Interviewer: The target is a GIY-YIG nuclease family protein from Planctomycetota.

Target sequence: MRRLPRFYCYLLLSDKGEVYCGYTNDIRRRFKEHNSSSNTGWTRGRRWRLLAVKCFLDDRSALLFERWVKKRRWMKPAWIRHSQPRLGELRRRHGISSPH

Starting nanobody, numbered sequentially: QVKLQESGGGLVQPGESLTLSCAVSVRSFSDYDVGWYRQAPGKQREMVASIYGDGFRTYLDSVKGRFTVSRDNTKNTVKLQMNSLKPEDTAIYYCNALDSFTASGRDYWGQGTQVTVSS

Computed backbone of the complex, before any changes:
Amino acid sequence: MRRLPRFYCYLLLSDKGEVYCGYTNDIRRRFKEHNSSSNTGWTRGRRWRLLAVKCFLDDRSALLFERWVKKRRWMKPAWIRHSQPRLGELRRRHGISSPH
Amino acid sequence: QVKLQESGGGLVQPGESLTLSCAVSVRSFSDYDVGWYRQAPGKQREMVASIYGDGFRTYLDSVKGRFTVSRDNTKNTVKLQMNSLKPEDTAIYYCNALDSFTASGRDYWGQGTQVTVSS
Repeated sequence: MRRLPRFYCYLLLSDKGEVYCGYTNDIRRRFKEHNSSSNTGWTRGRRWRLLAVKCFLDDRSALLFERWVKKRRWMKPAWIRHSQPRLGELRRRHGISSPH
Repeated sequence: QVKLQESGGGLVQPGESLTLSCAVSVRSFSDYDVGWYRQAPGKQREMVASIYGDGFRTYLDSVKGRFTVSRDNTKNTVKLQMNSLKPEDTAIYYCNALDSFTASGRDYWGQGTQVTVSS
């Protein structure tokens, strides 16, 4: 059975303690965009680190989950806790650094 | 190794009900999102209903209100209750388990179970 494309919801934590929730089909590109000096969006002017990730097989499910998370407190302790031990694989697979 | 086994398919009349079951052999079942997909002859596979480890659920618009997905984390099972079945619900139904908290996004499929609603 052919592999379906992947979509991701993610949480970023800024150096100022802000949390951003987004979704994408290319988390490496999007993470770089958030941290880029040419960023003109809401996340500009901060250094962001990946706090949590959740994978989906279709963009509709990812969009609905993003909306669901945004209607609740933006930080989900269980989502973050489950993501933290697994972020090492994400960093290797997608080239995402997590400097401290 | 993750193994999935669907059961509960069959031949029914319009308006009748079926319950599909998916047994998922994993240690950390709560970390997996489980979805029901279906494929009719000559059509693309479509997501029917999904239930996530955190209790979030999604449904295809055409089955919303008729189908209900649920999970039992003590038995590592997911069920799809299918009420008010219509001929257009005829398809092979597949269970999918997605390791949703990892960067890999690994997923696993069952072999499928046939649901036929006679017209």

Designer: All structures and binding effects here are computed predictions, untested by experiment.

Interviewer: What do D54E in CDR2 and F101Y in CDR3 do?

Designer: The pair is predicted to bind more tightly and becomes the reference. The longer Glu54 reaches a salt bridge with target Lys54. Tyr101 keeps its ring against target Trp79 and His82 while adding a hydrogen bond to that lysine. Either swap could be responsible.

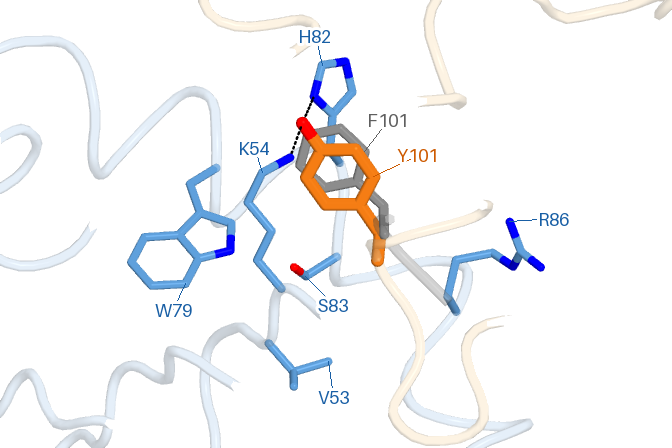
F101Y near target Lys54, Trp79 and His82, with the old side chain gray, the new orange and target residues blue. The close-ups each come from a single predicted structure, whose polar contacts are dashed; the text goes by what most predictions agree on, which may be fewer bonds.

Interviewer: And N96K, just before CDR3?

Designer: It is computed to be unfavorable, so we drop it. Both side chains only graze target Leu57, but framework contacts with target Met1 and Leu4 disappear, suggesting an indirect effect.

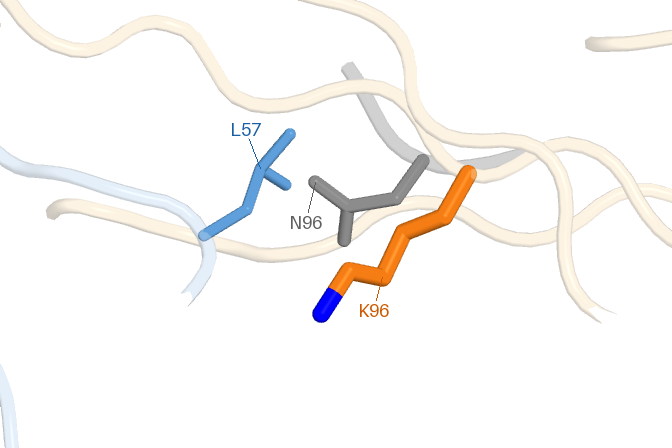
N96K beside target Leu57.

Interviewer: What about Y52F in CDR2?

Designer: Predicted binding is about unchanged, and Tyr52 stays. Phenylalanine loses the hydrogen bond to target Ser61 but still lies against Lys54 and Phe56, and adds Phe65. The hydroxyl seems dispensable.

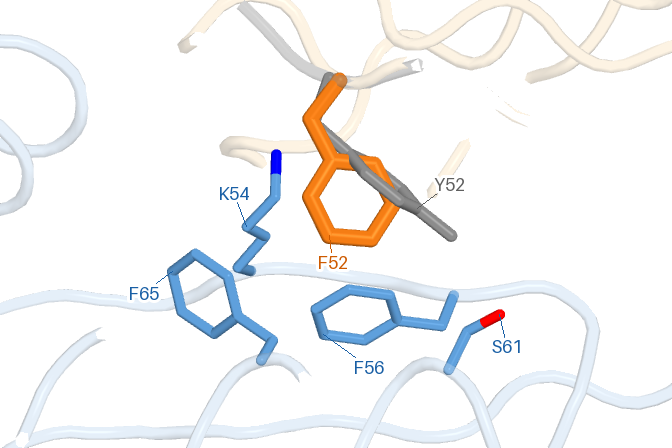
Y52F with target Lys54, Phe56, Ser61 and Phe65.

Interviewer: Suppose we combine S100A and D107W in CDR3?

Designer: That design is predicted to bind far more weakly and is discarded. Ala100 keeps the backbone pairing with target Cys55 but loses the hydrogen bond to Lys54. Trp107 trades a salt bridge with target Arg6 for contact with Leu57. Either polar loss could matter.

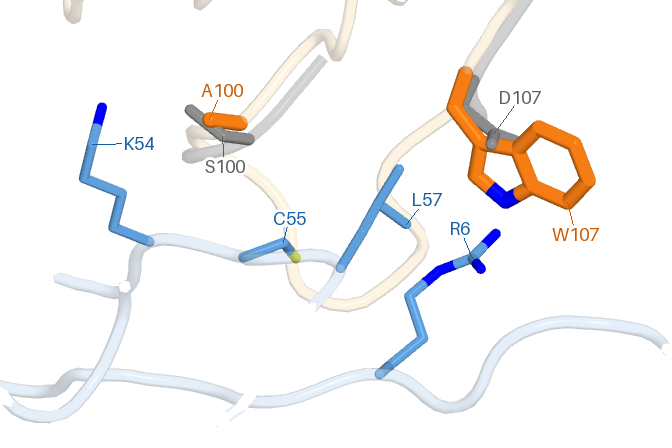
S100A and D107W with target Arg6, Lys54, Cys55 and Leu57.

Interviewer: How about Y101V with T102W?

Designer: Together they are computed to be unfavorable, so the reference stands. Val101 touches target Arg86 but gives up tyrosine's contacts with Lys54, Trp79 and His82. Trp102 adds contact with target Glu89, while the binder's Asp99 loses its salt bridge to Arg86.

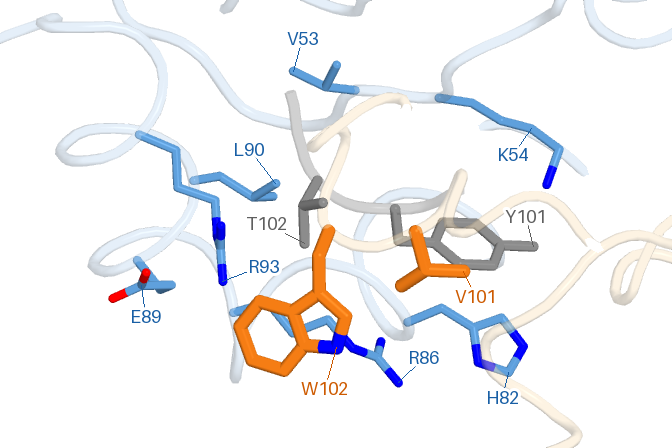
Y101V and T102W near target Lys54, His82, Arg86 and Glu89.

Interviewer: What does A103E do in CDR3?

Designer: It is predicted to bind more tightly, and we carry it forward. The backbone hydrogen bond to target Tyr8 and contact with Leu90 persist, while Ile27 replaces His94 as a neighbor. In later models, Glu103 also hydrogen-bonds to the target backbone at Gly88 and Leu90, which may explain the gain.

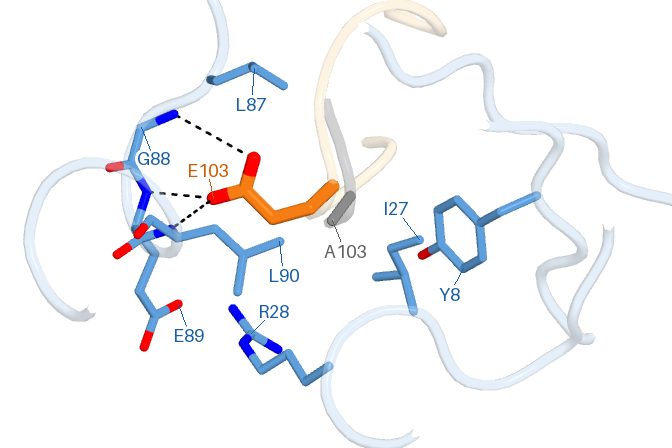
A103E among target Tyr8, Ile27, Gly88 and Leu90.

Interviewer: And L98I, in the same loop?

Designer: The swap is computed to be roughly neutral, so Leu98 remains. Isoleucine loses target Phe56 but still meets Cys55 and Leu57, so either hydrophobic shape appears to serve.

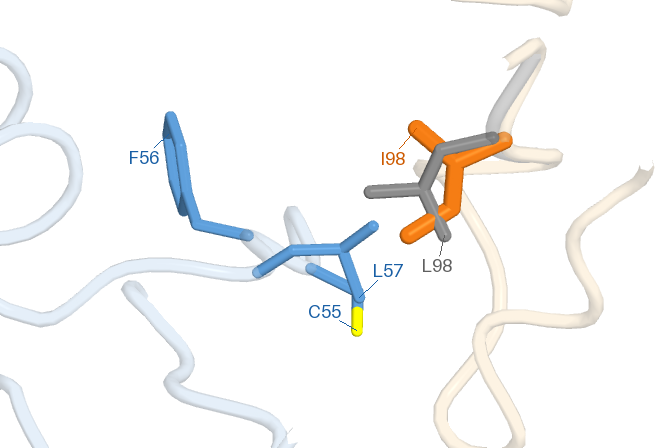
L98I against target Cys55, Phe56 and Leu57.

Interviewer: What follows from S30N in CDR1 plus S104F in CDR3?

Designer: This variant is predicted to bind much more weakly, and neither swap stays. Ser30 only brushes target His82, and Asn30 finds no stable partner. Phe104 meets target Arg93, but the backbone hydrogen bond to Arg3 is gone. Bulk may displace the loop, though this step cannot separate the swaps.

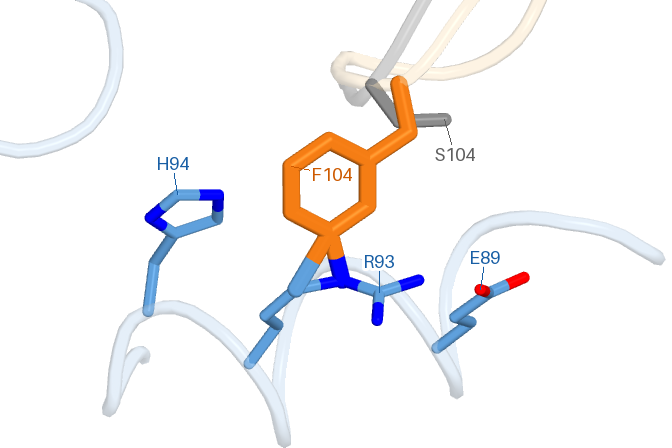
S104F near target Glu89, Arg93 and His94.

Interviewer: How does F56N fare in CDR2?

Designer: It is computed to be favorable and joins the reference. Asparagine keeps target Trp68 but gives up Leu64 and Phe65, so its own contacts don't explain the gain. The smaller residue may let the binder resettle: Tyr52 now reaches target Trp68, and Glu103 reaches Leu50.

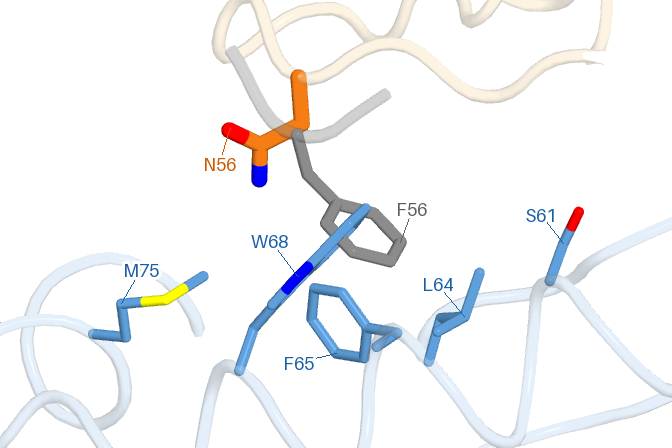
F56N near target Leu64, Phe65 and Trp68.

Interviewer: What if position 52 takes Y52H?

Designer: The design is predicted to bind far more weakly, so tyrosine stays. Histidine hydrogen-bonds to target Ser61 but leaves Phe56 and Trp68. Since phenylalanine is tolerated, this aromatic patch probably prefers a larger, more hydrophobic ring.

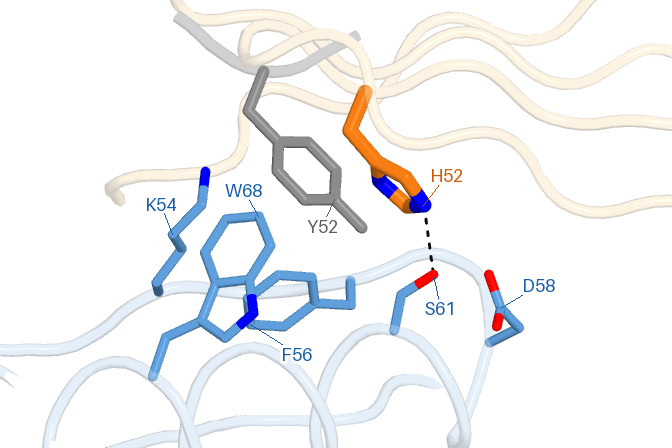
Y52H with target Phe56, Ser61 and Trp68.

Interviewer: And S100G together with E103I?

Designer: They are computed to be strongly unfavorable and are left out. Gly100 retains the backbone pairing with target Cys55 but has no hydroxyl for Lys54. Ile103 touches target Val53 and Leu90 but cannot make glutamate's hydrogen bonds to the Gly88 and Leu90 backbone. Both losses may contribute.

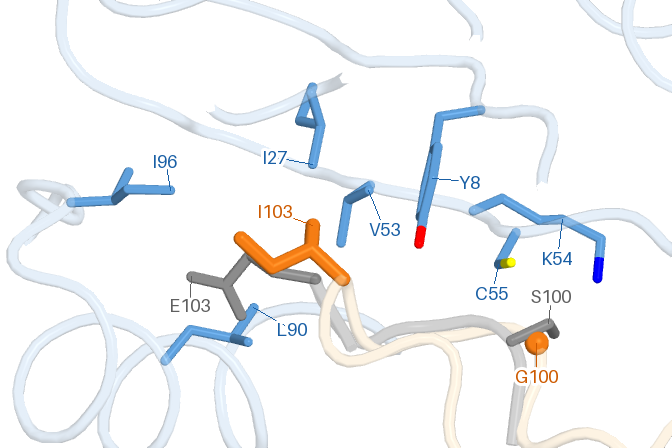
E103I and S100G near target Val53, Lys54, Cys55 and Leu90.

Interviewer: What does T102W do alone?

Designer: On its own it is predicted to bind much more weakly, so Thr102 stays. Both residues touch target Arg86, but with tryptophan, the binder's Asp31 loses contact with that arginine and Tyr101 no longer rests against target Lys54. The large ring may disturb its neighbors.

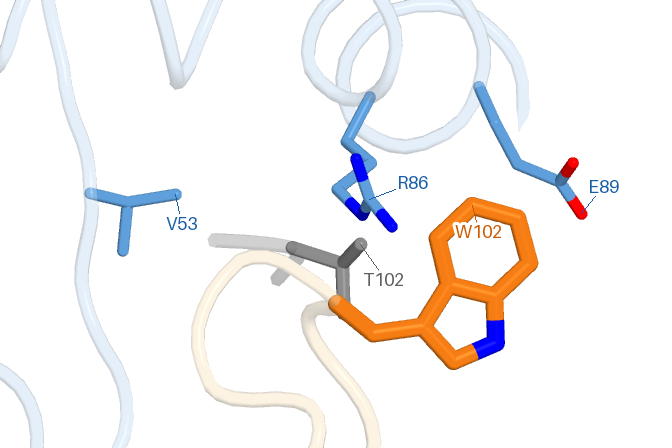
T102W with target Val53, Arg86 and Glu89.

Interviewer: How about Y101H with E103F?

Designer: The combination is computed to be unfavorable, leaving the reference unchanged. His101 stays near target His82 and Ser83 but loses Lys54 and Trp79. Phe103 adds contacts with target Ile27, Arg28 and Val53 while sacrificing glutamate's hydrogen bonds. The extra packing apparently cannot offset the combined losses.

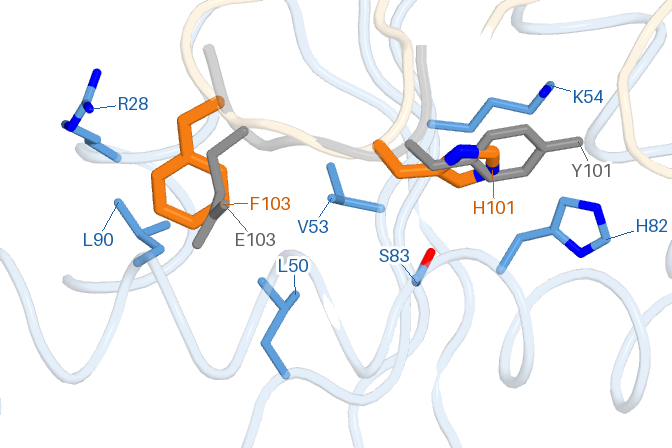
E103F and Y101H near target Arg28, Val53, Lys54 and His82.

Interviewer: What about D99N in CDR3?

Designer: It is predicted to bind far more weakly, and we keep aspartate. Asp99 forms a salt bridge with target Arg86, which neutral asparagine cannot. The charge probably matters, but the variant's placement is too uncertain to describe its contacts.

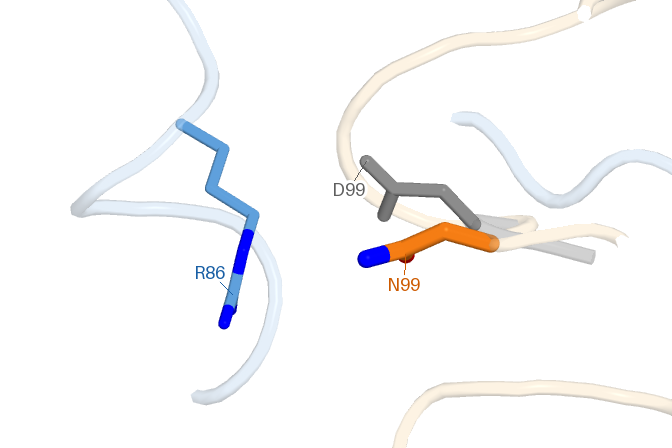
D99N beside target Arg86.

Interviewer: And G105Q, further along CDR3?

Designer: That is computed to be highly unfavorable, so it is dropped. Gly105 hydrogen-bonds through its backbone to target Arg6. A long polar side chain may fit poorly there, although no reliable bound arrangement emerges to show why.

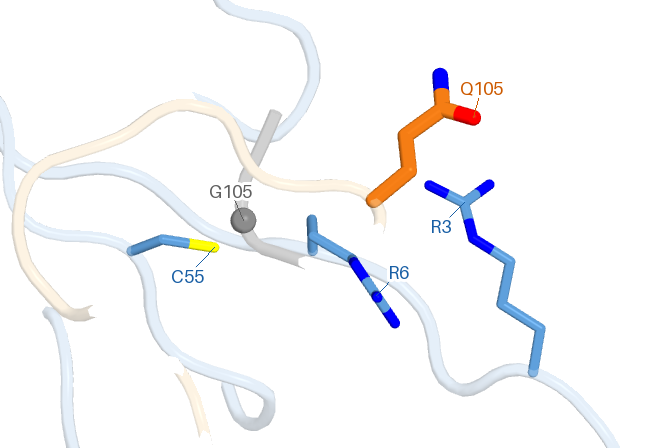
G105Q laid onto the reference's pose, near target Arg3, Arg6 and Cys55.

Interviewer: What happens with T58P in CDR2 and G105P?

Designer: This pair is predicted to bind more tightly and becomes the reference. Pro58 rests on target Trp68, which threonine only skims. Pro105 preserves the backbone hydrogen bond to target Arg6 and nestles against Arg6, Tyr8 and Cys55. Its compact ring may fit where glutamine does not, and prolines can stiffen loops, but neither swap can take sole credit.

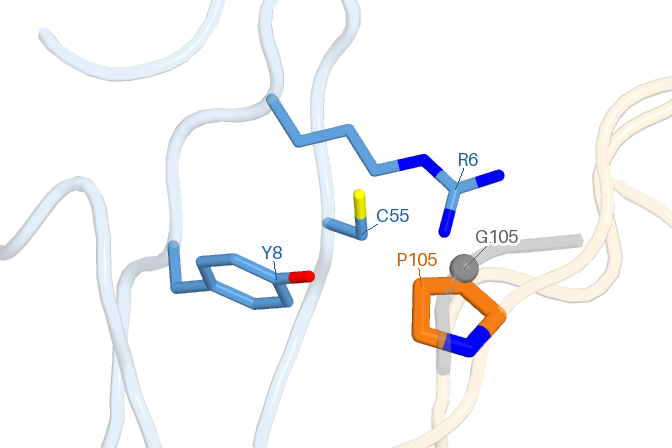
G105P against target Arg6, Tyr8 and Cys55.

Interviewer: Which design is best overall?

Designer: That one, carrying D54E, F56N, T58P, F101Y, A103E and G105P. It is predicted to bind far more tightly than the start, with a confidently modeled interface.

Final sequence: QVKLQESGGGLVQPGESLTLSCAVSVRSFSDYDVGWYRQAPGKQREMVASIYGEGNRPYLDSVKGRFTVSRDNTKNTVKLQMNSLKPEDTAIYYCNALDSYTESPRDYWGQGTQVTVSS

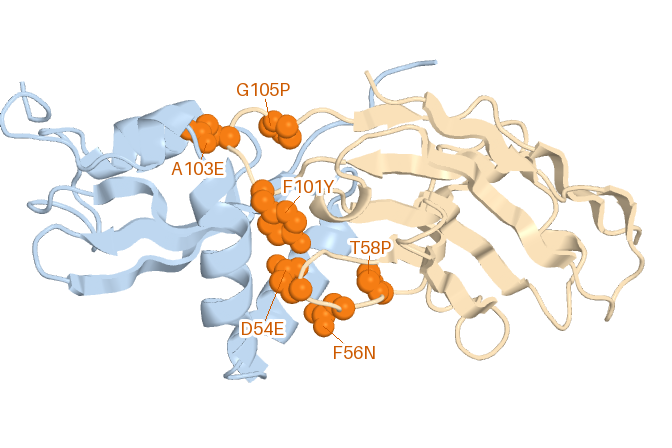
The final complex, with target pale blue, binder pale orange and changed side chains as orange spheres.

Interviewer: So what does this target want from a binder?

Designer: The predictions favor acidic partners for its basic residues: binder Asp31 and Asp99 for Arg86, Asp33 for Lys54, Asp61 for Arg60 and Asp107 for Arg6. In CDR3, they favor the hydroxyls of Ser100 and Tyr101 facing target Lys54, Glu103 reaching the target backbone around Gly88, and compact Pro105 beside target Tyr8.

The hydrophobic patches suit tyrosine or phenylalanine at binder position 52 and leucine or isoleucine at 98, with the framework covering target Met1, Leu4 and Leu57. Glu54, Asn56 and Pro58 line the target helices around Phe65 and Trp68, though only Asn56 is assessed alone.

The models argue against histidine at binder position 52, lysine at 96, asparagine at 99, tryptophan at 102 and glutamine at 105. Paired swaps also suggest avoiding bulk at 104 and trading CDR3's polar contacts for hydrophobic ones.